A nanobody against the reductase subunit of glycine betaine monooxygenase

The target is BmoB, the reductase subunit of glycine betaine monooxygenase from Chromohalobacter israelensis. The site spans loops, strands and helices, mixing charged side chains with nonpolar patches. Nothing here is measured in a binding experiment: all structures and outcomes are computational predictions.

Target sequence: MTQNFFNPVTTQTWTNGRHNVRCVKVIQETWDVRTFCFMADQPVLFFFKPGQFVTLELEIDGEAVMRSYTISSSPSVPYSFSITVKRLPDGRVSNWLHENLQVGSELVVHGPVGDFNVIDYPADKVLMLSGGVGVTPLMSMTRWFFDTNANVDLQFVHSARTPRDIIFHRELEHIFSRIPDFRLHIVCERGDESGEPWAGFRGYLAQAMLELMVPDYLEREIFCCGPTPYMKAVKQVLKSNGFDMSHYHEESFGATPADVRADVEELAEQAEAEMEAVDTADMLQVEFSNSGKSIRIMPEETVHAAAAKLGLHIPKACGMGICGTCKVKKLAGEVTMEHNGGITEEDEADGYILSCCSTPKSHVAIEF

Starting nanobody: EVQLVESGGRLVRTGGSLRLSCAASGRTFEYYAMSWFRQAPGKEREVVADGSYDSMHVWHADFVKGRFTISRDNAKNTVYLQMNSLKPEDTAVYYCAREDIEHFGEEDHWGQGTQVTVSS

Predicted starting complex, target first:
């Protein structure tokens, strides 16, 4: 295994897309949880917004499988990135990773993507609420705040079944012991089966316990990740106390590149069949100048779908015009673009569009 | 492979009560949140209730709040839905589902469903 040397003058940043990576470290976090660390063969800066995720492209028993995992590492150490995986006794992907992914293993990942992150929702006072493996995106955020010396008042409440199930326990204790404005509260349902004492809170997170631990919780920006009943219970407490829910954020996974790749293959086959059968009178031409390919599509179809029908792979992650992954340069023609902030006015002035949410109004030419 | 089998669906009169059961195979039941969904003819499937693996965090949709109660017995690998004060609009196929522990908000296994019919 070759150690890559970081050179800040020449090292490129990754962007949302498809990446070949190699596992360079495996860390046993608990009896059933492992962290897998990845690097590229060429030096790459793995910048992302803390809380974002990647999607693994795997082949298990001859089948293509796509599975999303949050990035548990911090972008403050951007030479590598990590995911943290709990082994589930009946889990297909989690067991496969624990059994087969080792130092030297190569795989493909897609990303980084995701709206659950601390960068887009800055605040002076933050509350993090996690249950079980839901700690992973919040650990990325915590490491980021710690490593960057962020001027933030951070409260972290983590719920686990038993003390041995606390993921990142010693590192959390270390981080939260070093910063006066950082407070950690760990709630365990039960003591350890070995009989080891647990000096922290016992039971389940409830309004009374939250009020005791974080009396000012209604004044904070809140990031929550855990099982659905846990997150719904948190939301019920917040709403019943008049919390402004625009300051509440929870984990969600958007469309993955796996969906895009499978769609592309299917659409290419459909395009060949449709060209034999379809009257083109109402269609508009989309030309891809770098590839020399063109296709006629209905005005309701996106530029991204047009590329897919031609076997061209424009990256797509969110599909909603947020992340900017599908950005391409339009050389000619007009489109209707329904974006949600994934493109700047400067980019639009320079002729860029978001292909995943742009439909043609005329014949168009795309630099792709 | 994990299997979920619902039972207890039948015809009941308006105002009646019914208890649904969902038995899960395997030894991992206690790791997972469980949910009840329903789907009426011509309508989209909708969540009715969720329960954490320990039954300490439960949620019920507003349209059933106060009338339906989710519960579970981890020793029997079974989740229940107690349905009281039934209305004709509660007529649907009821499904139990298991939440994906790595993708919260998504379900990785579904039961076959059990029909509940509420007559006026």
């Amino acid at each position: 295994m070759t150690q890559n040397f970081f050179n800040p003058v020449t090292t490129q940043t990754w962007t949302n897309g498809r990446h070949n990576v190699r596992c360079v470290k495996v860390i046993q976090e608990t009896w059933d949880v492992r962290t897998f660390c990845f690097m590229a063969d060429q030096p790459v800066l793995f910048f992302f917004k803390p809380g974002q995720f990647v999607t693994l492209e795997l082949e298990i028993d001859g089948e293509a499988v796509m599975r999303s995992y949050t990035i548990s590492s911090s972008p403050s150490v951007p030479y590598s990135f990590s995911i943290t995986v709990k082994r589930l006794p009946d889990g297909r992907v989690s067991n496969w990773l624990h059994e087969n992914l080792q130092v030297g293993s190569e795989l493909v990942v897609h990303g980084p993507v995701g709206d659950f992150n601390v960068i887009d929702y800055p605040a002076d006072k933050v509350l993090m609420l996690s249950g079980g493996v839901g700690v992973t995106p919040l650990m990325s955020m915590t490491r980021w705040f710690f490593d960057t010396n962020a001027n933030v008042d951070l409260q972290f409440v983590h719920s686990a079944r038993t003390p041995r199930d606390i993921i990142f326990h010693r590192e959390l204790e270390h981080i939260f012991s070093r910063i006066p404005d950082f407070r950690l509260h760990i709630v365990c349902e039960r003591g350890d089966e070995s009989g080891e004492p647990w000096a922290g809170f016992r039971g389940y997170l409830a309004q009374a316990m939250l009020e005791l631990m974080v009396p000012d919780y209604l004044e904070r920006e809140i990031f929550c990740c855990g099982p659905t009943p846990y997150m719904k219970a948190v939301k019920q407490v917040l709403k019943s106390n008049g919390f402004d829910m625009s300051h509440y954020h929870e984990e969600s996974f958007g469309a993955t590149p796996a969906d895009v790749r499978a769609d592309v293959e299917e659409l290419a086959e459909q395009a060949e069949a449709e060209m034999e059968a379809v009257d083109t009178a109402d269609m508009l031409q989309v030309e891809f100048s770098n590839s020399g390919k063109s296709i006629r599509i209905m005005p309701e179809e996106t530029v991204h779908a047009a590329a897919a029908k031609l076997g061209l792979h424009i990256p797509k992650a969110c599909g909603m015009g947020i992340c900017g992954t599908c950005k391409v340069k339009k050389l000619a023609g007009e489109v209707t673009m329904e974006h949600n902030g994934g493109i700047t006015e400067e980019d639009e002035a320079d002729g860029y569009i978001l292909s995943c949410c742009s439909t043609p109004k005329s014949h168009v030419a795309i630099e792709f | 492979e994990v299997q979920l089998v619902e039972s207890g669906g039948r015809l009941v009169r308006t105002g009646g009560s019914l208890r649904l059961s969902c038995a899960a195979s395997g030894r991992t039941f206690e790791y997972y949140a469980m949910s009840w969904f329903r789907q009426a003819p011509g309508k989209e499937r909708e969540v009715v209730a969720d329960g954490s693996y320990d039954s300490m965090h439960v949620w019920h949709a507003d349209f059933v709040k106060g009338r339906f109660t989710i519960s579970r017995d981890n020793a029997k690998n079974t989740v229940y839905l107690q349905m009281n004060s039934l209305k004709p609009e509660d007529t649907a196929v009821y499904y139990c589902a298991r939440e994906d522990i790595e993708h919260f908000g998504e379900e990785d296994h579904w039961g076959q469903g059990t029909q509940v019919t509420v007559s006026s």

Numbering runs sequentially along each chain, without an antibody scheme. The nanobody's CDR1 loop lies by target P89, D90 and R161, and CDR2 covers target Y204 and the helix around P229. CDR3 stretches from target R67 and L88 to V133 and T228. Each mutant is built on the current lead, initially the starting design, and compared with it.

1. What does E30H do in CDR1, where the binder's E30 forms a salt bridge with target R161? The mutant ranks far worse than the starting design. It cannot be placed reliably on the target, so its contacts are unknown. Histidine removes a negative charge and adds a ring beside the arginine, and either change could be responsible.

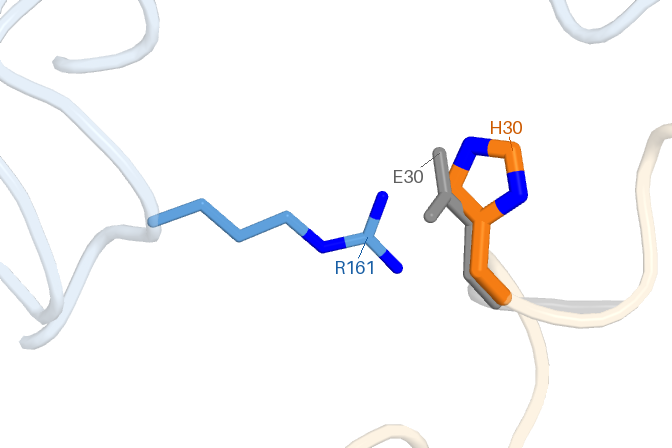
E30H beside target R161, with the old side chain in gray, the new one in orange and the target in blue. These views use one predicted model apiece and draw its polar contacts as dashes; the discussion ignores those that don't recur across predictions.

2. How does E30W fare in place of the same salt bridge to target R161? It is predicted to be severely damaging, and the starting design stays. No dependable binding arrangement emerges. Tryptophan can stack against arginine in other settings, but a bulky, uncharged ring appears to suit this spot poorly.

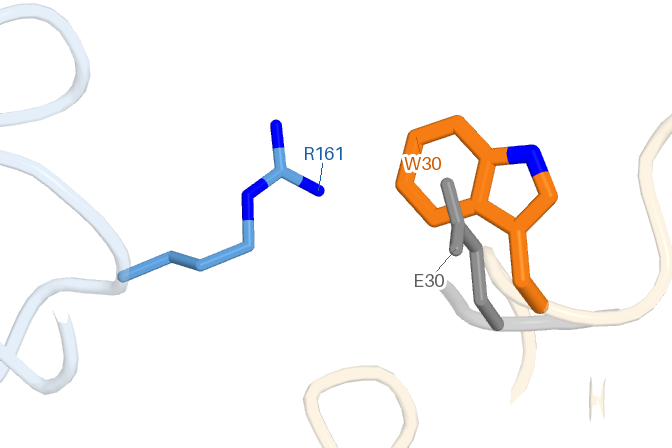
E30W, shown with target R161.

3. What about E30D, which shortens the acid paired with target R161 by one carbon? This mutant ranks better and becomes the current lead. D30 only grazes R161, while the binder shifts and its D54 gains a hydrogen bond to target Y204. The salt bridge itself thus seems dispensable. Together, the variants suggest a preference for a compact acidic residue, perhaps because it lets the neighboring loops settle.

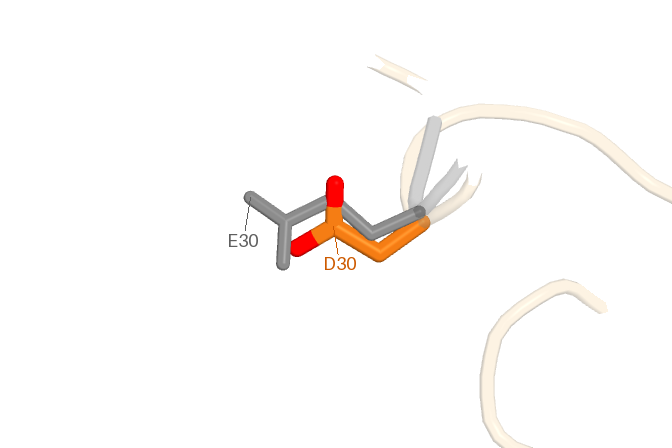
E30D, with the old binder laid onto the new pose and no target residue near enough to draw.

4. What follows from H103V in CDR3, where the histidine rests against target R67, S68 and F253 and hydrogen bonds to the S68 backbone? The edit is expected to reduce affinity sharply and is dropped. The prediction finds no convincing placement for the binder. Valine is short, branched and unable to hydrogen bond through its side chain, so it probably lacks both the reach and the polarity used here.

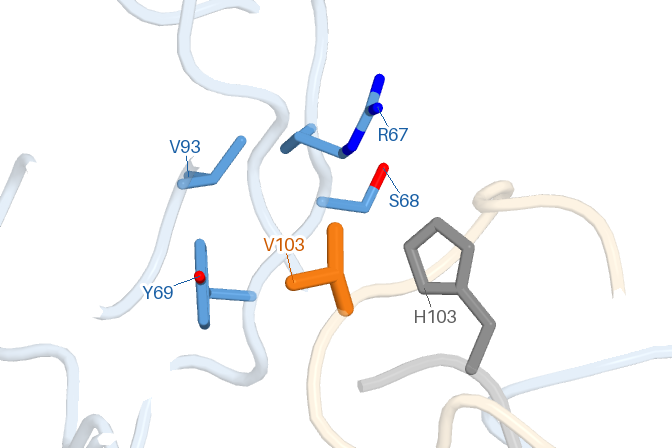
H103V with target R67, S68, Y69 and V93, the old binder overlaid on the new pose.

5. What happens when E102D is paired with E107H? The binder's E102 forms a salt bridge with target R67, hydrogen bonds to Y69 and lies against Y69 and L88, while E107 has no lasting contact. The pair is predicted to be tolerated, ranking about level, and the current lead stays. D102 keeps Y69 but loses R67 and L88, and H107 finds no steady partner. As the binder shifts, its Y32 meets target L88 and its Y31 moves from P89 to R161, though some CDR2 contacts lapse. The gains and losses may roughly cancel.

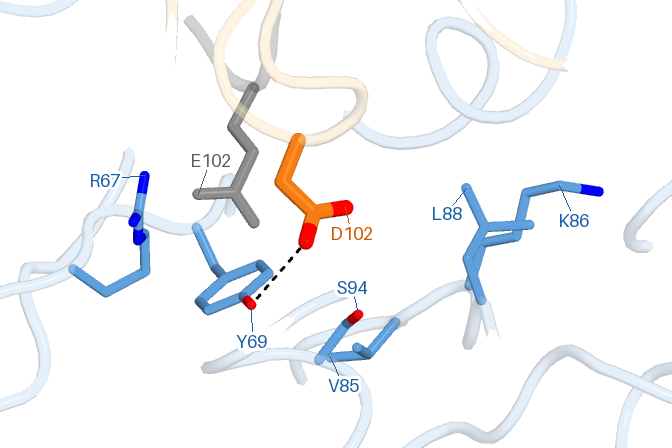
E102D among target residues including R67, Y69 and L88.

6. How do V58S and E107F play out, given that neither original binder residue touches the target consistently? The ranking is essentially unchanged, and neither edit is kept. The new side chains also lack stable partners. Elsewhere, binder H103 gains a backbone hydrogen bond with target G254, and binder D54 loses its bond to Y204. Both edits probably lie too far toward the margin to matter much in this combination.

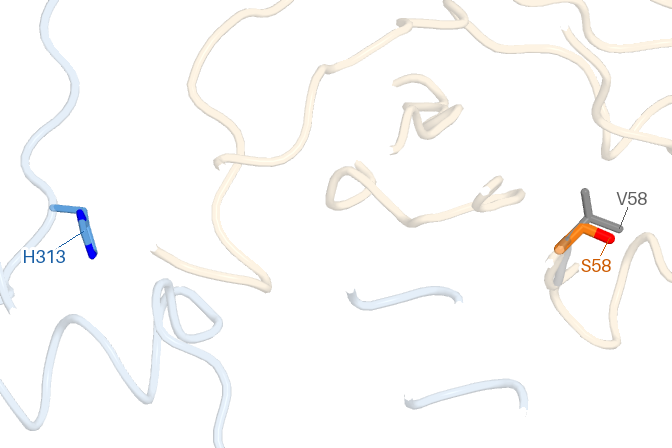
V58S, shown with target H313.

7. What comes of Y53W together with H109M? In CDR2, Y53 leans on target R161 and E189 and hydrogen bonds to both, whereas binder H109 has no regular contact. The mutant ranks worse and is set aside. W53 still touches both residues and adds a hydrogen bond to target Y204, but loses the one to R161; M109 remains unengaged. The binder shifts, gaining contacts with target L267 and K316 while its Y31 and Y32 lose their holds on P89 and D90. The larger ring may pull CDR1 out of position, although the two edits cannot be separated.

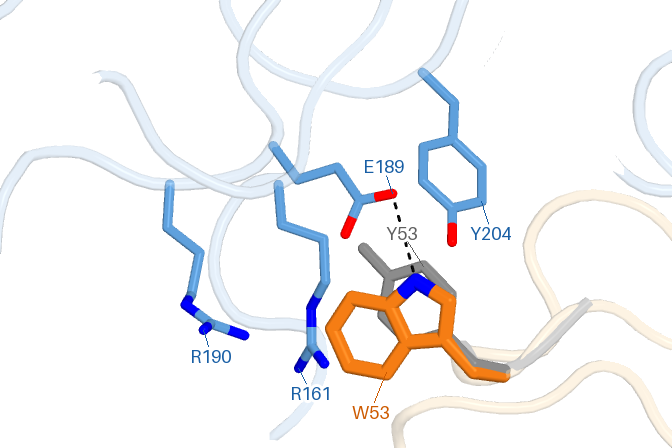
Y53W with target R161, E189, R190 and Y204, the old binder superimposed on the new pose.

8. What is the effect of I101T, at a CDR3 residue that nestles against target L88? It is predicted to be highly damaging, so isoleucine stays. The mutant's position on the target is too uncertain to assign contacts. Threonine keeps the branching but is smaller and carries a hydroxyl, which likely spoils a hydrophobic match with the leucine.

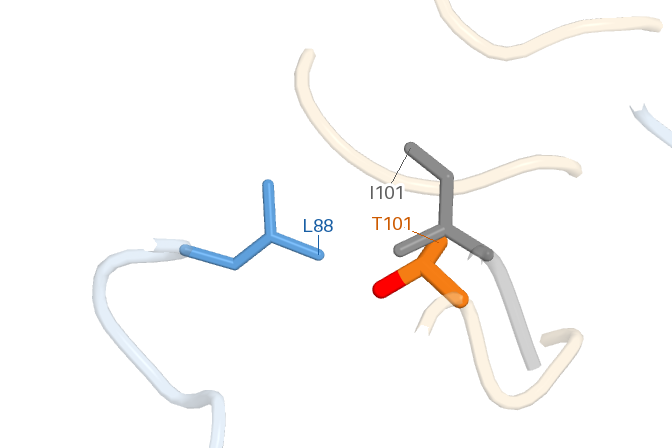
I101T next to target L88.

9. Where do G51I and E107Y take the design, when binder G51 only skims target P229 and E107 has no steady partner? The pair is expected to enhance affinity greatly, and both edits enter the current lead. I51 still only brushes P229, and Y107 makes glancing contact with target T228. The binder shifts, and its D54 lets go of target Y204. These contacts do not explain the gain. Replacing a flexible glycine might steady CDR2, but neither edit is tested alone, so neither can take the credit.

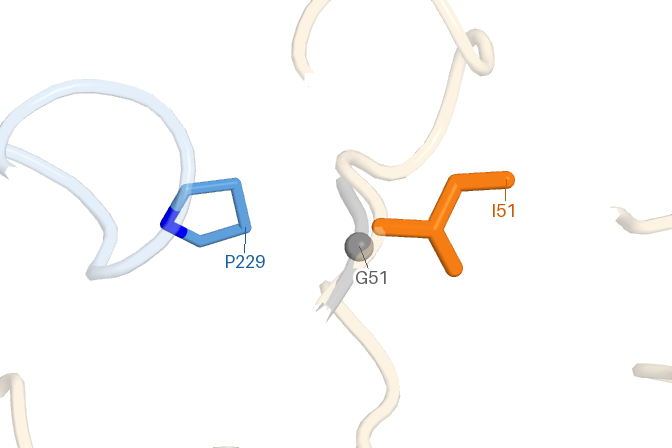
G51I, shown with target P229.

10. How does H57W compare in CDR2? The histidine sits among target Y204, P229, Y230 and A233 and hydrogen bonds to the backbone of L205. This mutant ranks worse, leaving the current lead in place. W57 keeps those neighbors and touches L205, but the hydrogen bond is gone, and binder D54 regaining Y204 does not make up the difference. Tryptophan seems to fit the space without putting a polar group where the backbone can use it.

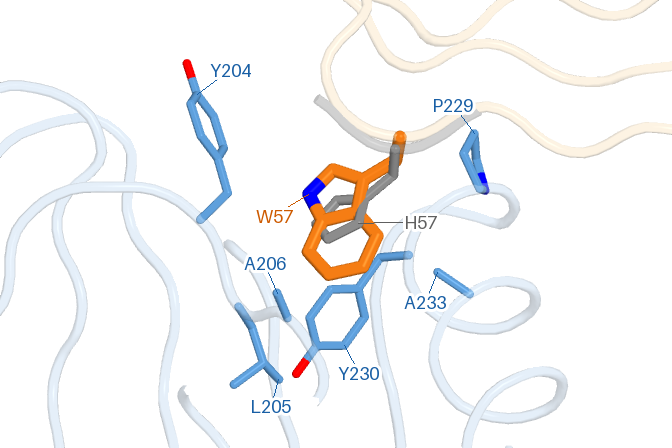
H57W amid target Y204, L205, A206, P229, Y230 and A233.

11. What does F104W do in CDR3, where the phenyl ring lies against target V133, G134, C225, G226 and P227? A large loss of affinity is predicted, and the edit is discarded. No trustworthy complex is obtained. The glycines in this patch allow a ring to approach the target backbone closely, and that snug fit probably leaves no room for the larger indole.

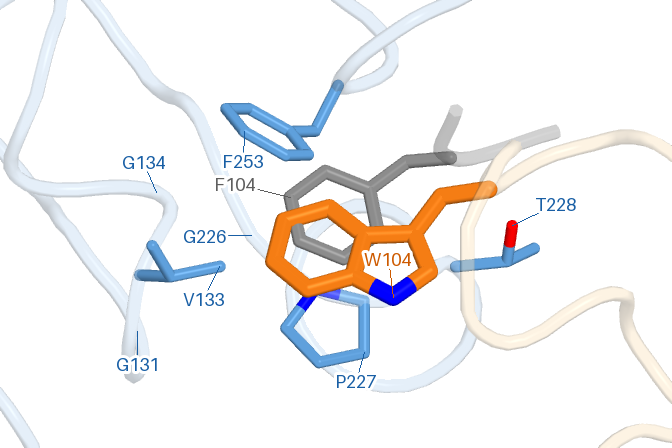
F104W with target residues including V133, G134, G226 and P227.

12. And H57Y, replacing the histidine that touches target Y204, P229, Y230 and A233 and bonds to the L205 backbone? The edit is predicted to be advantageous and joins the current lead. Y57 preserves all those contacts, including the hydrogen bond. Binder D54 recovers its bond to Y204, and binder Y53 now rests on target R190 instead of E189. Read alongside tryptophan, this suggests that a larger ring helps provided it can still bond to the backbone.

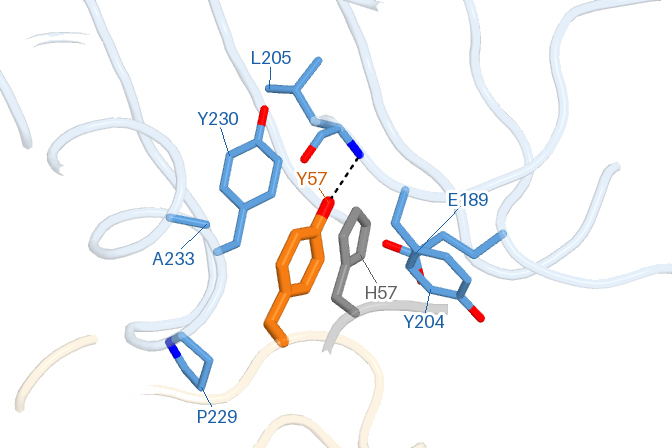
H57Y with target E189, Y204, L205, P229, Y230 and A233.

13. What results from E99Y, where the CDR3 glutamate lies along target P227 and T228 and hydrogen bonds to both the backbone and side chain of T228? The mutant ranks far worse and is not carried forward. Its binding geometry is unresolved. A carboxylate can accept hydrogen bonds from an amide and a hydroxyl at once, an arrangement that bulky tyrosine is unlikely to reproduce.

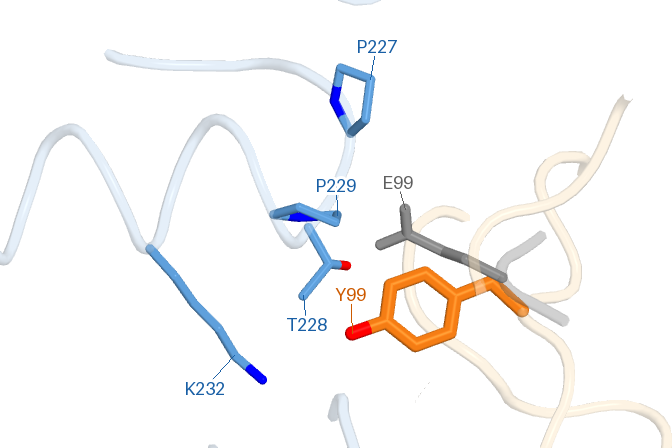
E99Y beside target P227, T228, P229 and K232.

14. How does H103I fare? In the current lead, H103 contacts target R67 and F253 and hydrogen bonds to R67 and the S68 backbone. The mutant probably ranks worse, though with some doubt, and histidine is retained. I103 still touches R67 and F253 but forms neither bond, and binder E102 slips off target L88. Isoleucine may fill the space better than valine while sharing its lack of polar groups.

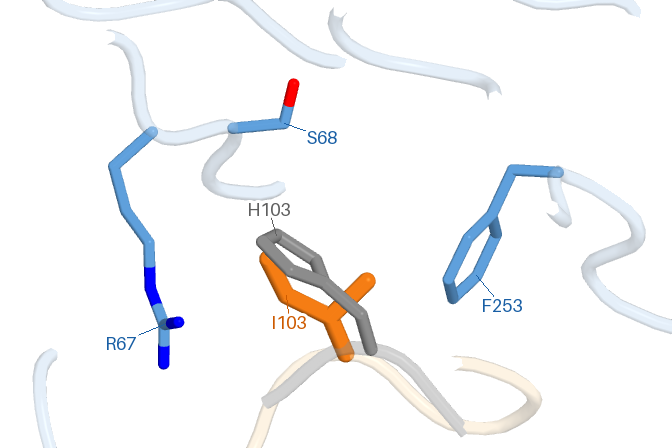
H103I with target R67, S68 and F253.

The best design overall is the mutant from step 12, which carries E30D, G51I, H57Y and E107Y. It ranks far better than the start, and its interface is predicted with confidence.

Final sequence: EVQLVESGGRLVRTGGSLRLSCAASGRTFDYYAMSWFRQAPGKEREVVADISYDSMYVWHADFVKGRFTISRDNAKNTVYLQMNSLKPEDTAVYYCAREDIEHFGEYDHWGQGTQVTVSS

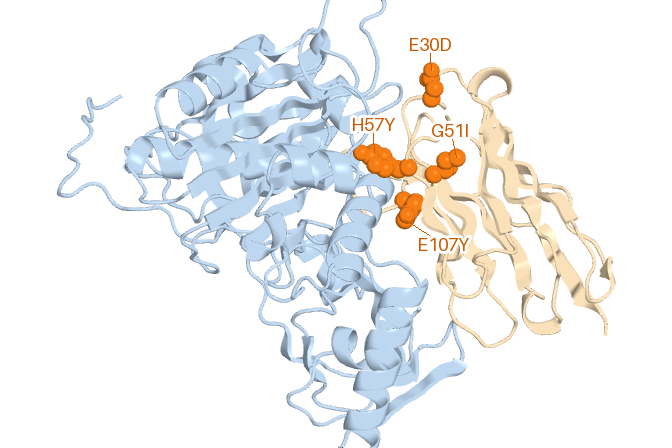
The whole final complex, with the target in pale blue, the binder in pale orange and side chains that differ from the start as orange spheres.

Against this target, the predictions favor a CDR3 closely matched in shape and polarity: glutamate at 99 to bond with target T228, hydrophobic isoleucine at 101 against L88, histidine at 103 to reach the S68 backbone, and phenylalanine at 104 against the patch around V133 and G226. Complementary charges surround these, with binder R98 facing target D90, binder D50 facing K232, and binder D100 and E102 facing R67. Of those, only 102 is varied, and a shorter acid is tolerated there alongside E107H.

Elsewhere, the predictions prefer a small acid at binder position 30 and a ring at 57 that hydrogen bonds to the target's L205 backbone, with tyrosine the best tried. They favor I51 and Y107 as a pair and, more tentatively, keeping Y53. They argue against uncharged rings at 30 or 99, tryptophan at 57 or 104, a small polar residue at 101, and branched aliphatic side chains at 103.